Mutating a nanobody against the NTTRR-F1 domain

The target was the NTTRR-F1 domain from the Bacillus subtilis group.

Target sequence: MNNVIVNGGFETGNLTGWAFANTSVINTFAHSGSYSAQFISSQPYAFLGQIVPVVSGQSLIFTVSLGKTGNNPSPQVTIQILFVNSEGEQIEGGQKFIIATGKLPNVSFNTWNEIYRTIETPAEAVNAVVVISKTTFGSVLIDDVSLIESAGGIGPTGPTGATGPTGPTGATGSTGPTG

Starting nanobody, numbered sequentially along the chain: QVQLVESGGGSVQAGGSLRLSCAASGNTSFIDSMGWFRQAPGKEREGVAALTVGFSYTYYADSVKGRFTVSLDNAKNTVYLQMNSLKPEDTALYYCAARAGGDFTFTLRRSAFDYWGQGTQVTVSA

Folding the sequences together gives this model.
């Protein structure tokens, strides 16, 4: 499986590969490895994003781990997956989803909110844009960002089939990486 | 609020060049996109070029591709439009526009932009 996100675990110790505002890499908390990214809590706006190549018609799995520090409620976090064509114009087929204010766990208790979404790459798409952002004050930690080609919907080992999006197909068609 | 002020318009002969500037002021920390639109007499306002703040992506109308270049100076909150190989068809009132939504779009649709300047006139004589 090929993860098209560069430096998604921040293990370089820096933001190489990312566009960003009001974001830094820290080593005091991580979901995996030694580093995570942090939206600066004293800033009312922050983002972290990449533009990565994709192949039209491919199924993709987006994952990210999110958390906060401190006792104040976390800000609302917006995640966008957009697609652009060869002219650089945004096309339909993207996703936007919101983690509401106060919904991120405190990572000092070794707990992260692990998010998983399946998305189909629309016709004409040549790149995806992955953006994670906030528009209010507050702590956000980000780790283990990935966008991976799915070869047929990798299912969970759960009680009734795939963990991700439920679908008509048996999600055990191909073996992908765990985690 | 965001205030946009264009400058650099003027008259030039066909084949010439002009560089437009647009300075943004006010609550600019939330601007995620900036771009240029134009309106010729009797025509609808149309997108010319835009970029997203913080990404490498730029987007151009087909009619200006290869001749116009949009760029950004983040330190000055200023977007530029370098216009080369100008044609009489480029004669228009040029508007700067900005989007400050906290989410991202990559488009030249005028409905996606929240803030507008007053415009600067570009006139290209044959």
């Amino acid at each position: 499986m090929n993860n098209v996100i560069v430096n998604g675990g921040f293990e370089t110790g820096n933001l190489t590969g990312w566009a960003f505002a009001n974001t830094s890499v820290i080593n005091t908390f991580a979901h995996s490895g030694s580093y995570s990214a942090q939206f600066i809590s004293s800033q009312p706006y922050a983002f972290l994003g990449q533009i990565v190549p994709v192949v039209s018609g491919q199924s993709l799995i987006f994952t990210v781990s999110l958390g906060k520090t401190g006792n104040n409620p976390s800000p609302q976090v917006t995640i966008q997956i957009l697609f652009v064509n060869s002219e650089g114009e945004q096309i339909e087929g993207g996703q936007k989803f919101i983690i509401a204010t106060g919904k991120l766990p405190n990572v000092s208790f070794n707990t992260w909110n692990e998010i998983y979404r399946t998305i189909e790459t629309p016709a004409e798409a040549v790149n995806a844009v992955v953006v994670i952002s906030k528009t209010t004050f507050g702590s956000v930690l980000i780790d283990d960002v990935s966008l991976i080609e799915s070869a047929g919907g990798i299912g969970p080992t759960g009680p009734t089939g795939a963990t991700g999006p439920t679908g008509p197909t048996g999600a055990t068609g191909s073996t992908g990486p765990t985690g | 609020q965001v205030q946009l002020v264009e400058s650099g318009g003027g008259s030039v002969q066909a084949g010439g060049s002009l560089r437009l500037s647009c300075a943004a002021s006010g609550n600019t920390s939330f601007i995620d996109s900036m771009g240029w639109f134009r309106q010729a007499p009797g025509k609808e306002r149309e997108g010319v070029a835009a970029l997203t703040v913080g990404f490498s992506y730029t987007y151009y109308a087909d009619s200006v591709k290869g001749r116009f270049t949009v760029s950004l100076d983040n330190a000055k909150n200023t977007v530029y439009l370098q216009m080369n190989s100008l044609k009489p068809e480029d004669t228009a009132l040029y508007y700067c526009a900005a989007r400050a939504g906290g989410d991202f779009t990559f488009t030249l649709r005028r409905s996606a932009f929240d803030y507008w300047g007053q415009g600067t006139q570009v006139t290209v004589s044959a």

Every structure and outcome here came from computational prediction, with nothing measured in an assay.

The starting binder served as the reference. The first variant changed F to W at position 55, G to A at 102 and F to W at 104. In CDR2, F55 had covered a largely hydrophobic target patch of A19, F47, G49, Q50, I51, V129 and V131. In CDR3, G102 had grazed target Y45, S133 and T135, and F104 had rested on target F47 and V131. The variant was predicted to weaken binding. Both tryptophans kept the old contacts, but the binder shifted, perhaps to accommodate their bulk.

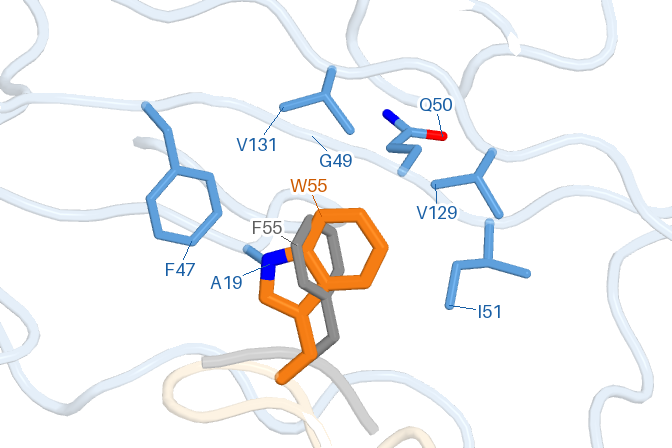
F to W at position 55 beside target F47, I51 and V131, with the old side chain gray, the new one orange and target residues blue. Here and below, any dashes link polar atoms that lie close in one sampled model; the text counts only contacts that most of the models share.

Another variant combined S to A at position 29, F to L at 55 and T to S at 105. F55 had covered the hydrophobic patch, T105 had brushed target Q90, and S29 had lacked a steady partner. Predicted binding was about the same. L55 retained only target A19 and G49, while S105 hydrogen-bonded to target Q90, possibly offsetting the loss.

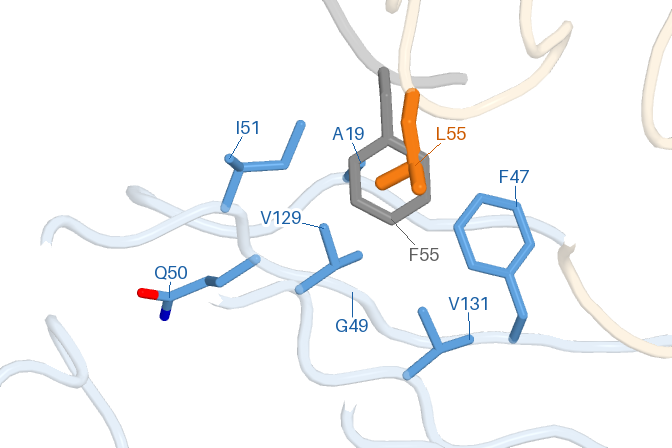
F to L at position 55, with target A19, G49 and I51.

Next came Y to S at position 59, D to E at 103 and F to E at 106. Y59 had lain against target E87 and E89, and D103 had formed a salt bridge with target K96. F106 had touched target V129 and hydrogen-bonded through its backbone to target Q90. This was predicted to weaken binding greatly, and the binder could not be placed reliably. Putting a charge on a hydrophobic surface at 106 is a plausible cause, though it was not isolated.

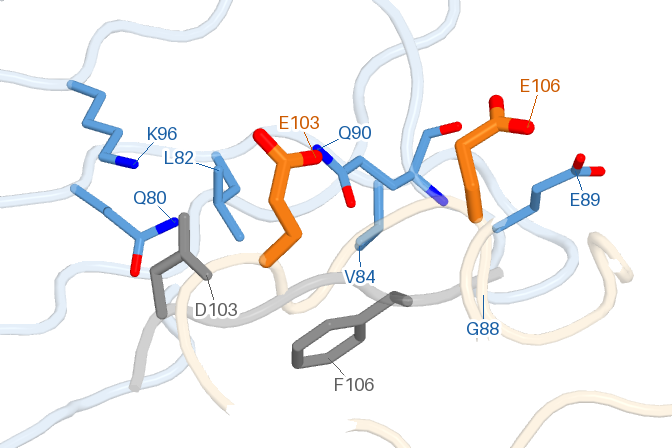
F to E at 106 and D to E at 103, overlaid on the earlier pose near target L82, Q90 and K96.

D to Y at position 103 was paired with F to M at 104. D103 had met target Q80 and K96, and F104 target F47 and V131. The prediction hardly moved. Y103 traded the salt bridge for packing against target T78, Q80 and K96. M104 preserved the old contacts, including a backbone hydrogen bond to target Q80, suggesting that a ring was dispensable there.

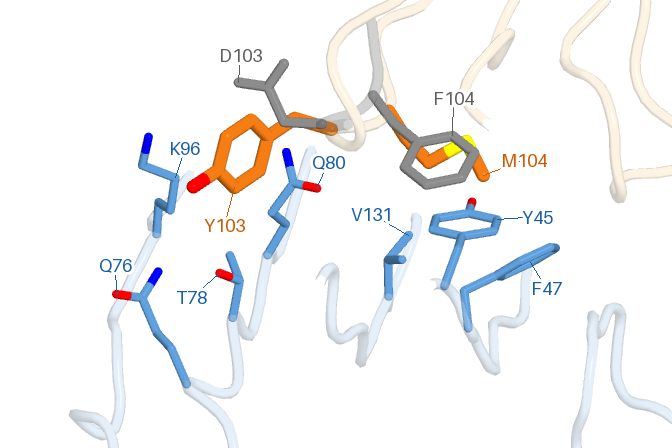
F to M at 104 and D to Y at 103, with target F47, Q80 and K96.

Arginines entered CDR2 through G to R at position 54 and Y to R at 57. G54 had skimmed target A19 and F47, and Y57 had leaned on target I51 and G88. Binding was predicted to stay similar. R54 reached target A21 and F47, while R57 kept target I51 and hydrogen-bonded to target N127. Arginine's long stem and polar tip may have substituted for tyrosine.

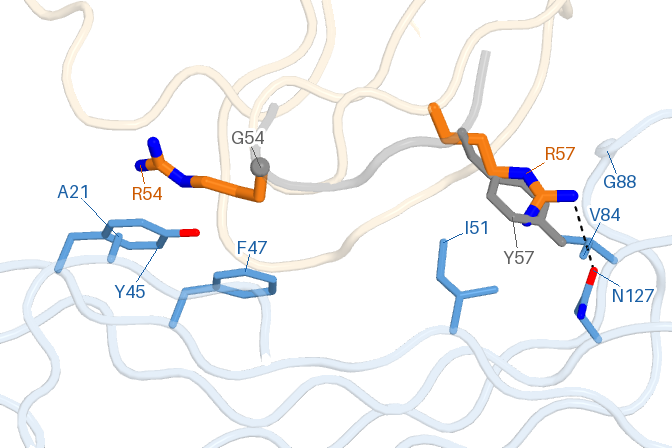
Y to R at 57 and G to R at 54, with target A21, I51 and N127.

G to A at position 102 was then combined with T to S at 105. G102 had sat loosely by target Y45, S133 and T135, and T105 by target Q90. Predicted binding was essentially unchanged. A102 made only light contacts, and S105 again hydrogen-bonded to target Q90, a bond that apparently brought no net gain in this pairing.

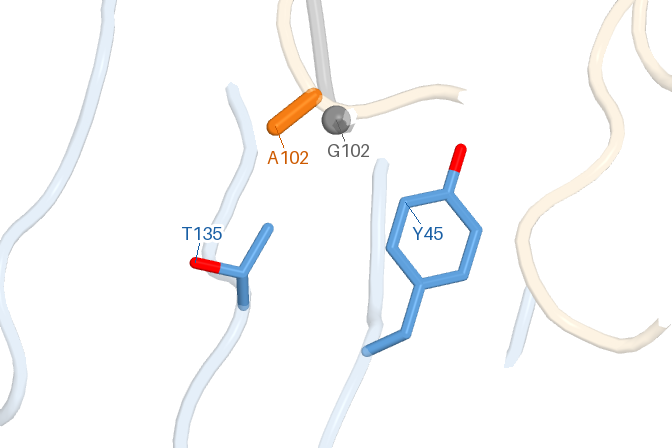
G to A at position 102, near target Y45 and T135.

A further variant changed G to Y at position 54, near target A19 and F47, and Y to G at 57, which had contacted target I51 and G88. It was predicted to weaken binding. Y54 met target A21 and F47, but G57 held no steady contact. The new ring probably could not repay the lost packing.

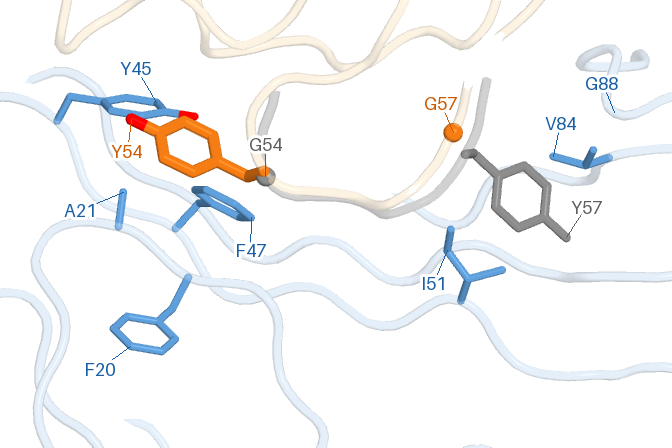
G to Y at 54 and Y to G at 57, with target A21, F47 and I51.

F to Y at position 55 came with G to K at 102 and T to D at 105. These sites had faced the target's hydrophobic patch, its Y45, S133 and T135, and its Q90, respectively. A large weakening of binding was predicted, with no trustworthy placement. A buried hydroxyl at 55 or a crowded lysine at 102 could have been responsible.

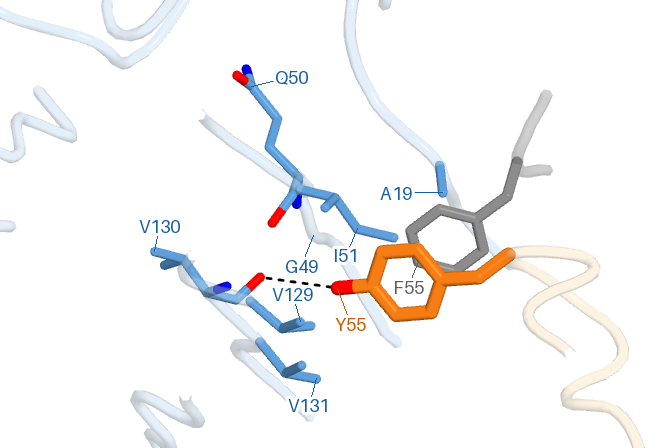
F to Y at position 55, with target G49, I51 and V129.

The next mutations were S to N at position 29, Y to F at 59 and F to Y at 104. S29 had been free, Y59 against target E87 and E89, and F104 against target F47 and V131. Predicted binding held level. F59 merely grazed target G88, while Y104 kept its packing and added a hydrogen bond to target Y45. Small losses and gains may have cancelled.

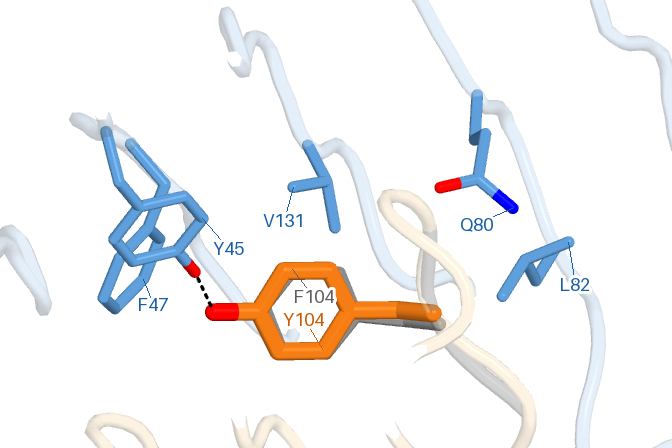
F to Y at position 104, with target Y45, F47 and V131.

S to L at position 29 and F to L at 30, both in CDR1, joined G to I at 54. S29 had had no steady partner, F30 had contacted target Y45 and T135, and G54 had lain near target A19 and F47. The combination was predicted to weaken binding sharply. No dependable structure emerged to explain it, although branched isoleucine might have strained a turn built around glycine.

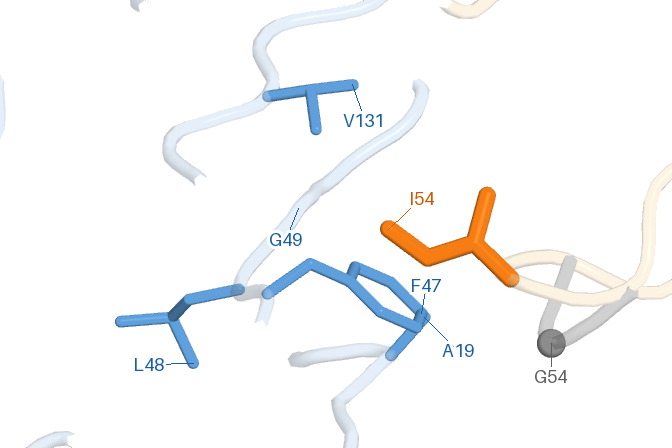
G to I at position 54, overlaid on the earlier pose near target A19 and F47.

Y to I at position 59, beside target E87 and E89, accompanied T to D at 105, beside target Q90. There was little predicted effect on binding. Both new residues touched those neighbors only lightly, so Y59's packing seemed expendable. Aspartate at 105 was also unlikely to explain the earlier large drop by itself.

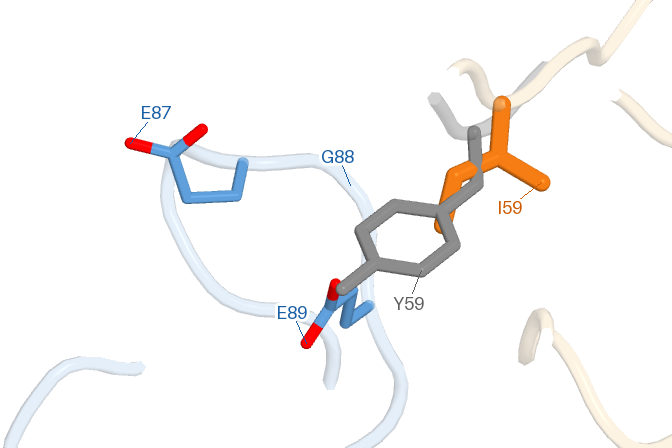
Y to I at position 59, with target E87, G88 and E89.

Adjacent residues changed through G to L at position 54 and F to L at 55. G54 had skirted target A19 and F47, and F55 had spanned the hydrophobic patch. The pair was predicted to weaken binding. L54 met target F47, but L55 reached only target G49 and I51. Binder K65 gained a salt bridge to target E89, while binder F106 lost its backbone-to-backbone hydrogen bond with target Q90. Since L55 had been tolerated before, the shifted pose may have mattered more than the missing ring.

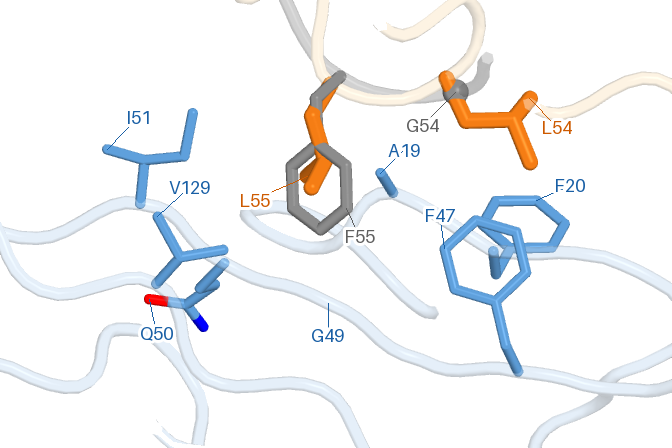
F to L at 55 and G to L at 54, with target F47, G49 and I51.

G to A at position 54 was tried with Y to M at 57, at sites facing target A19 and F47, and target I51 and G88, respectively. Weaker binding was predicted. The binder shifted, with A54 against target F47 and M57 against target I51, V84 and G88. These contacts did not explain the decline.

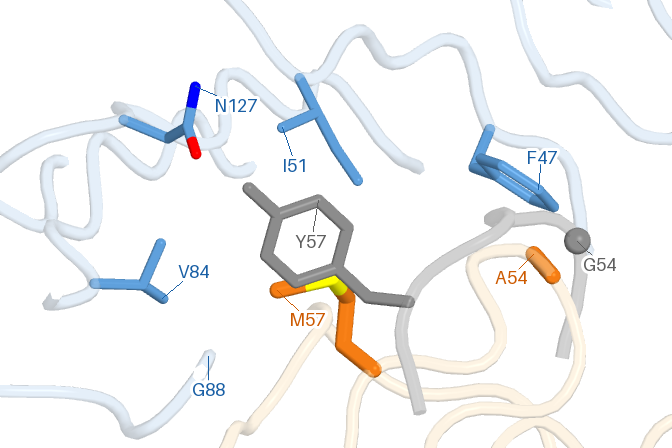
Y to M at 57 and G to A at 54, with target F47, I51 and V84.

Within CDR3, D to E at position 103 was combined with T to S at 105. D103 had touched target Q80 and paired with target K96, and T105 had brushed target Q90. This was predicted to strengthen binding, and the variant became the reference. E103 kept the salt bridge and also lay against target K96, while S105 hydrogen-bonded to target Q90. Earlier S105 variants had been neutral, so glutamate's longer reach probably helped, perhaps only alongside serine.

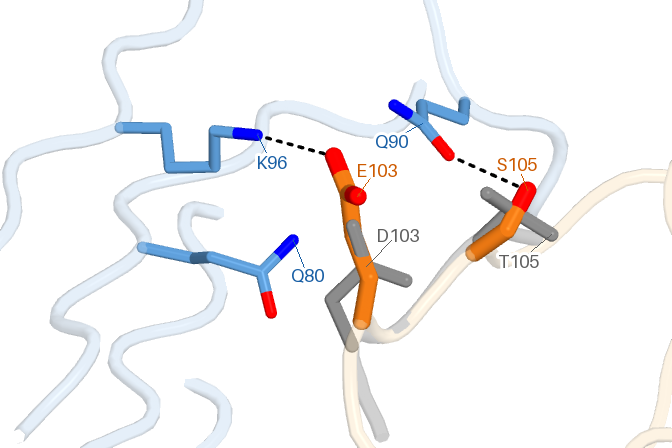
D to E at 103 and T to S at 105, with target Q90 and K96.

On this reference, F to S at position 30 was paired with G to A at 102. F30 had rested on target P44 and Y45, and G102 had grazed target Y45, S133 and T135. The variant was predicted to weaken binding. A102 pressed on target T135, while S30 had no steady contact. Losing hold near target Y45 may have contributed.

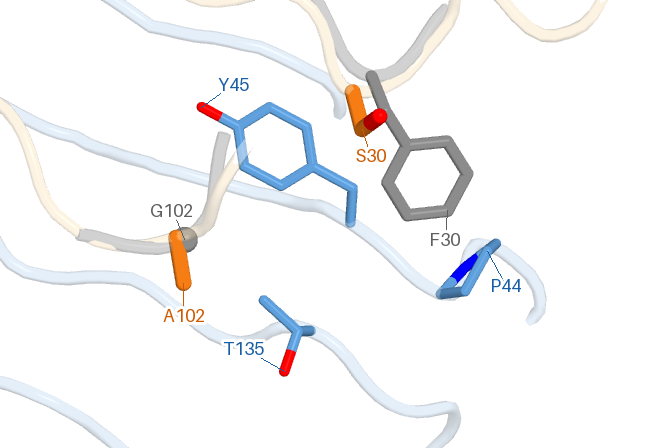
G to A at 102 and F to S at 30, with target P44, Y45 and T135.

Another variant combined F to S at position 30, D to N at 32 and S to T at 33. F30 had contacted target P44 and Y45, D32 had skimmed target Y45, and S33 had lacked a partner. Together they were predicted to strengthen binding and were carried into the reference. This time S30 sat against target Y45, while N32 and T33 added no contacts. As the binder shifted, its G102 backbone hydrogen-bonded to target S133, its F106 met target L82, and its T107 met target Q90. The CDR1 mutations may have jointly let CDR3 settle more closely.

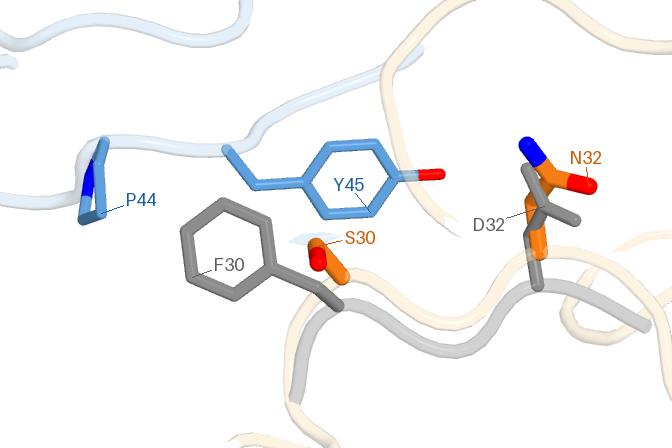
F to S at 30 and D to N at 32, with target P44 and Y45.

S to H at position 29 was then paired with Y to L at 57. S29 had lightly touched target Y45, and Y57 had lain on target I51 and G88. The mutations were predicted to weaken binding. H29 reached target P44, L57 kept only target I51, and binder T107 lost target Q90. That thinner packing may have outweighed the relief of binder D62 no longer sitting near the like-charged target E87.

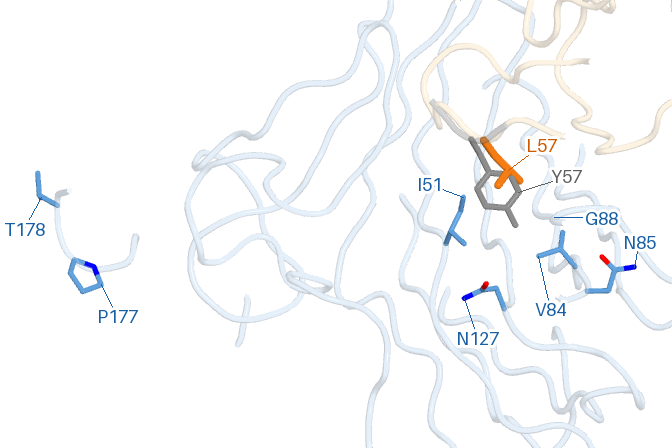
Y to L at position 57, with target I51, V84 and G88.

The best design therefore carried F to S at 30, D to N at 32, S to T at 33, D to E at 103 and T to S at 105. It was predicted to bind far more strongly than the start, with moderate confidence in the modelled interface.

Final sequence: QVQLVESGGGSVQAGGSLRLSCAASGNTSSINTMGWFRQAPGKEREGVAALTVGFSYTYYADSVKGRFTVSLDNAKNTVYLQMNSLKPEDTALYYCAARAGGEFSFTLRRSAFDYWGQGTQVTVSA

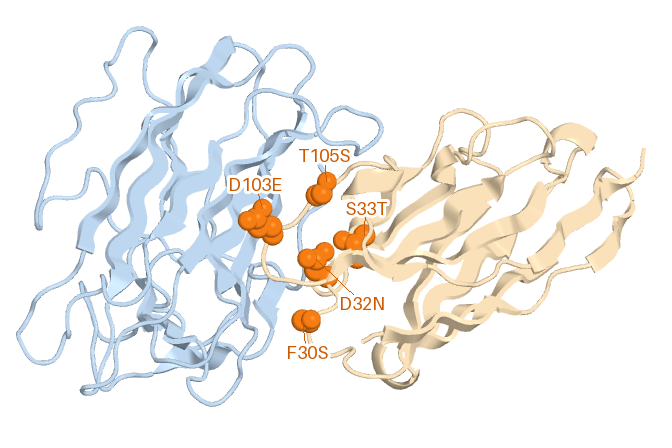
The final complex, with the target pale blue, the binder pale orange and side chains that differ from the start as orange spheres.

Against this target, the predictions favor hydrophobic cover with polar contacts around it. Binder F55 suits the patch around target F47, I51, V129 and V131. Position 104 needs hydrophobic packing on target F47 and V131, which F, M or Y supplied. Binder F106 covers target L82, V84 and V129 while its backbone bonds to target Q90. Position 57 favors tyrosine, or possibly arginine, over target I51. The preferred partners are glutamate at 103 for target K96, with serine at 105, and binder S30 near target Y45, together with N32 and T33. Glycine is the safest choice at 54 and 102, while 59 appears tolerant. Although mutations were always tested in groups, the predictions discourage larger rings at 55, charges at 102 or 106, and hydrophobic replacements at 54 or 57.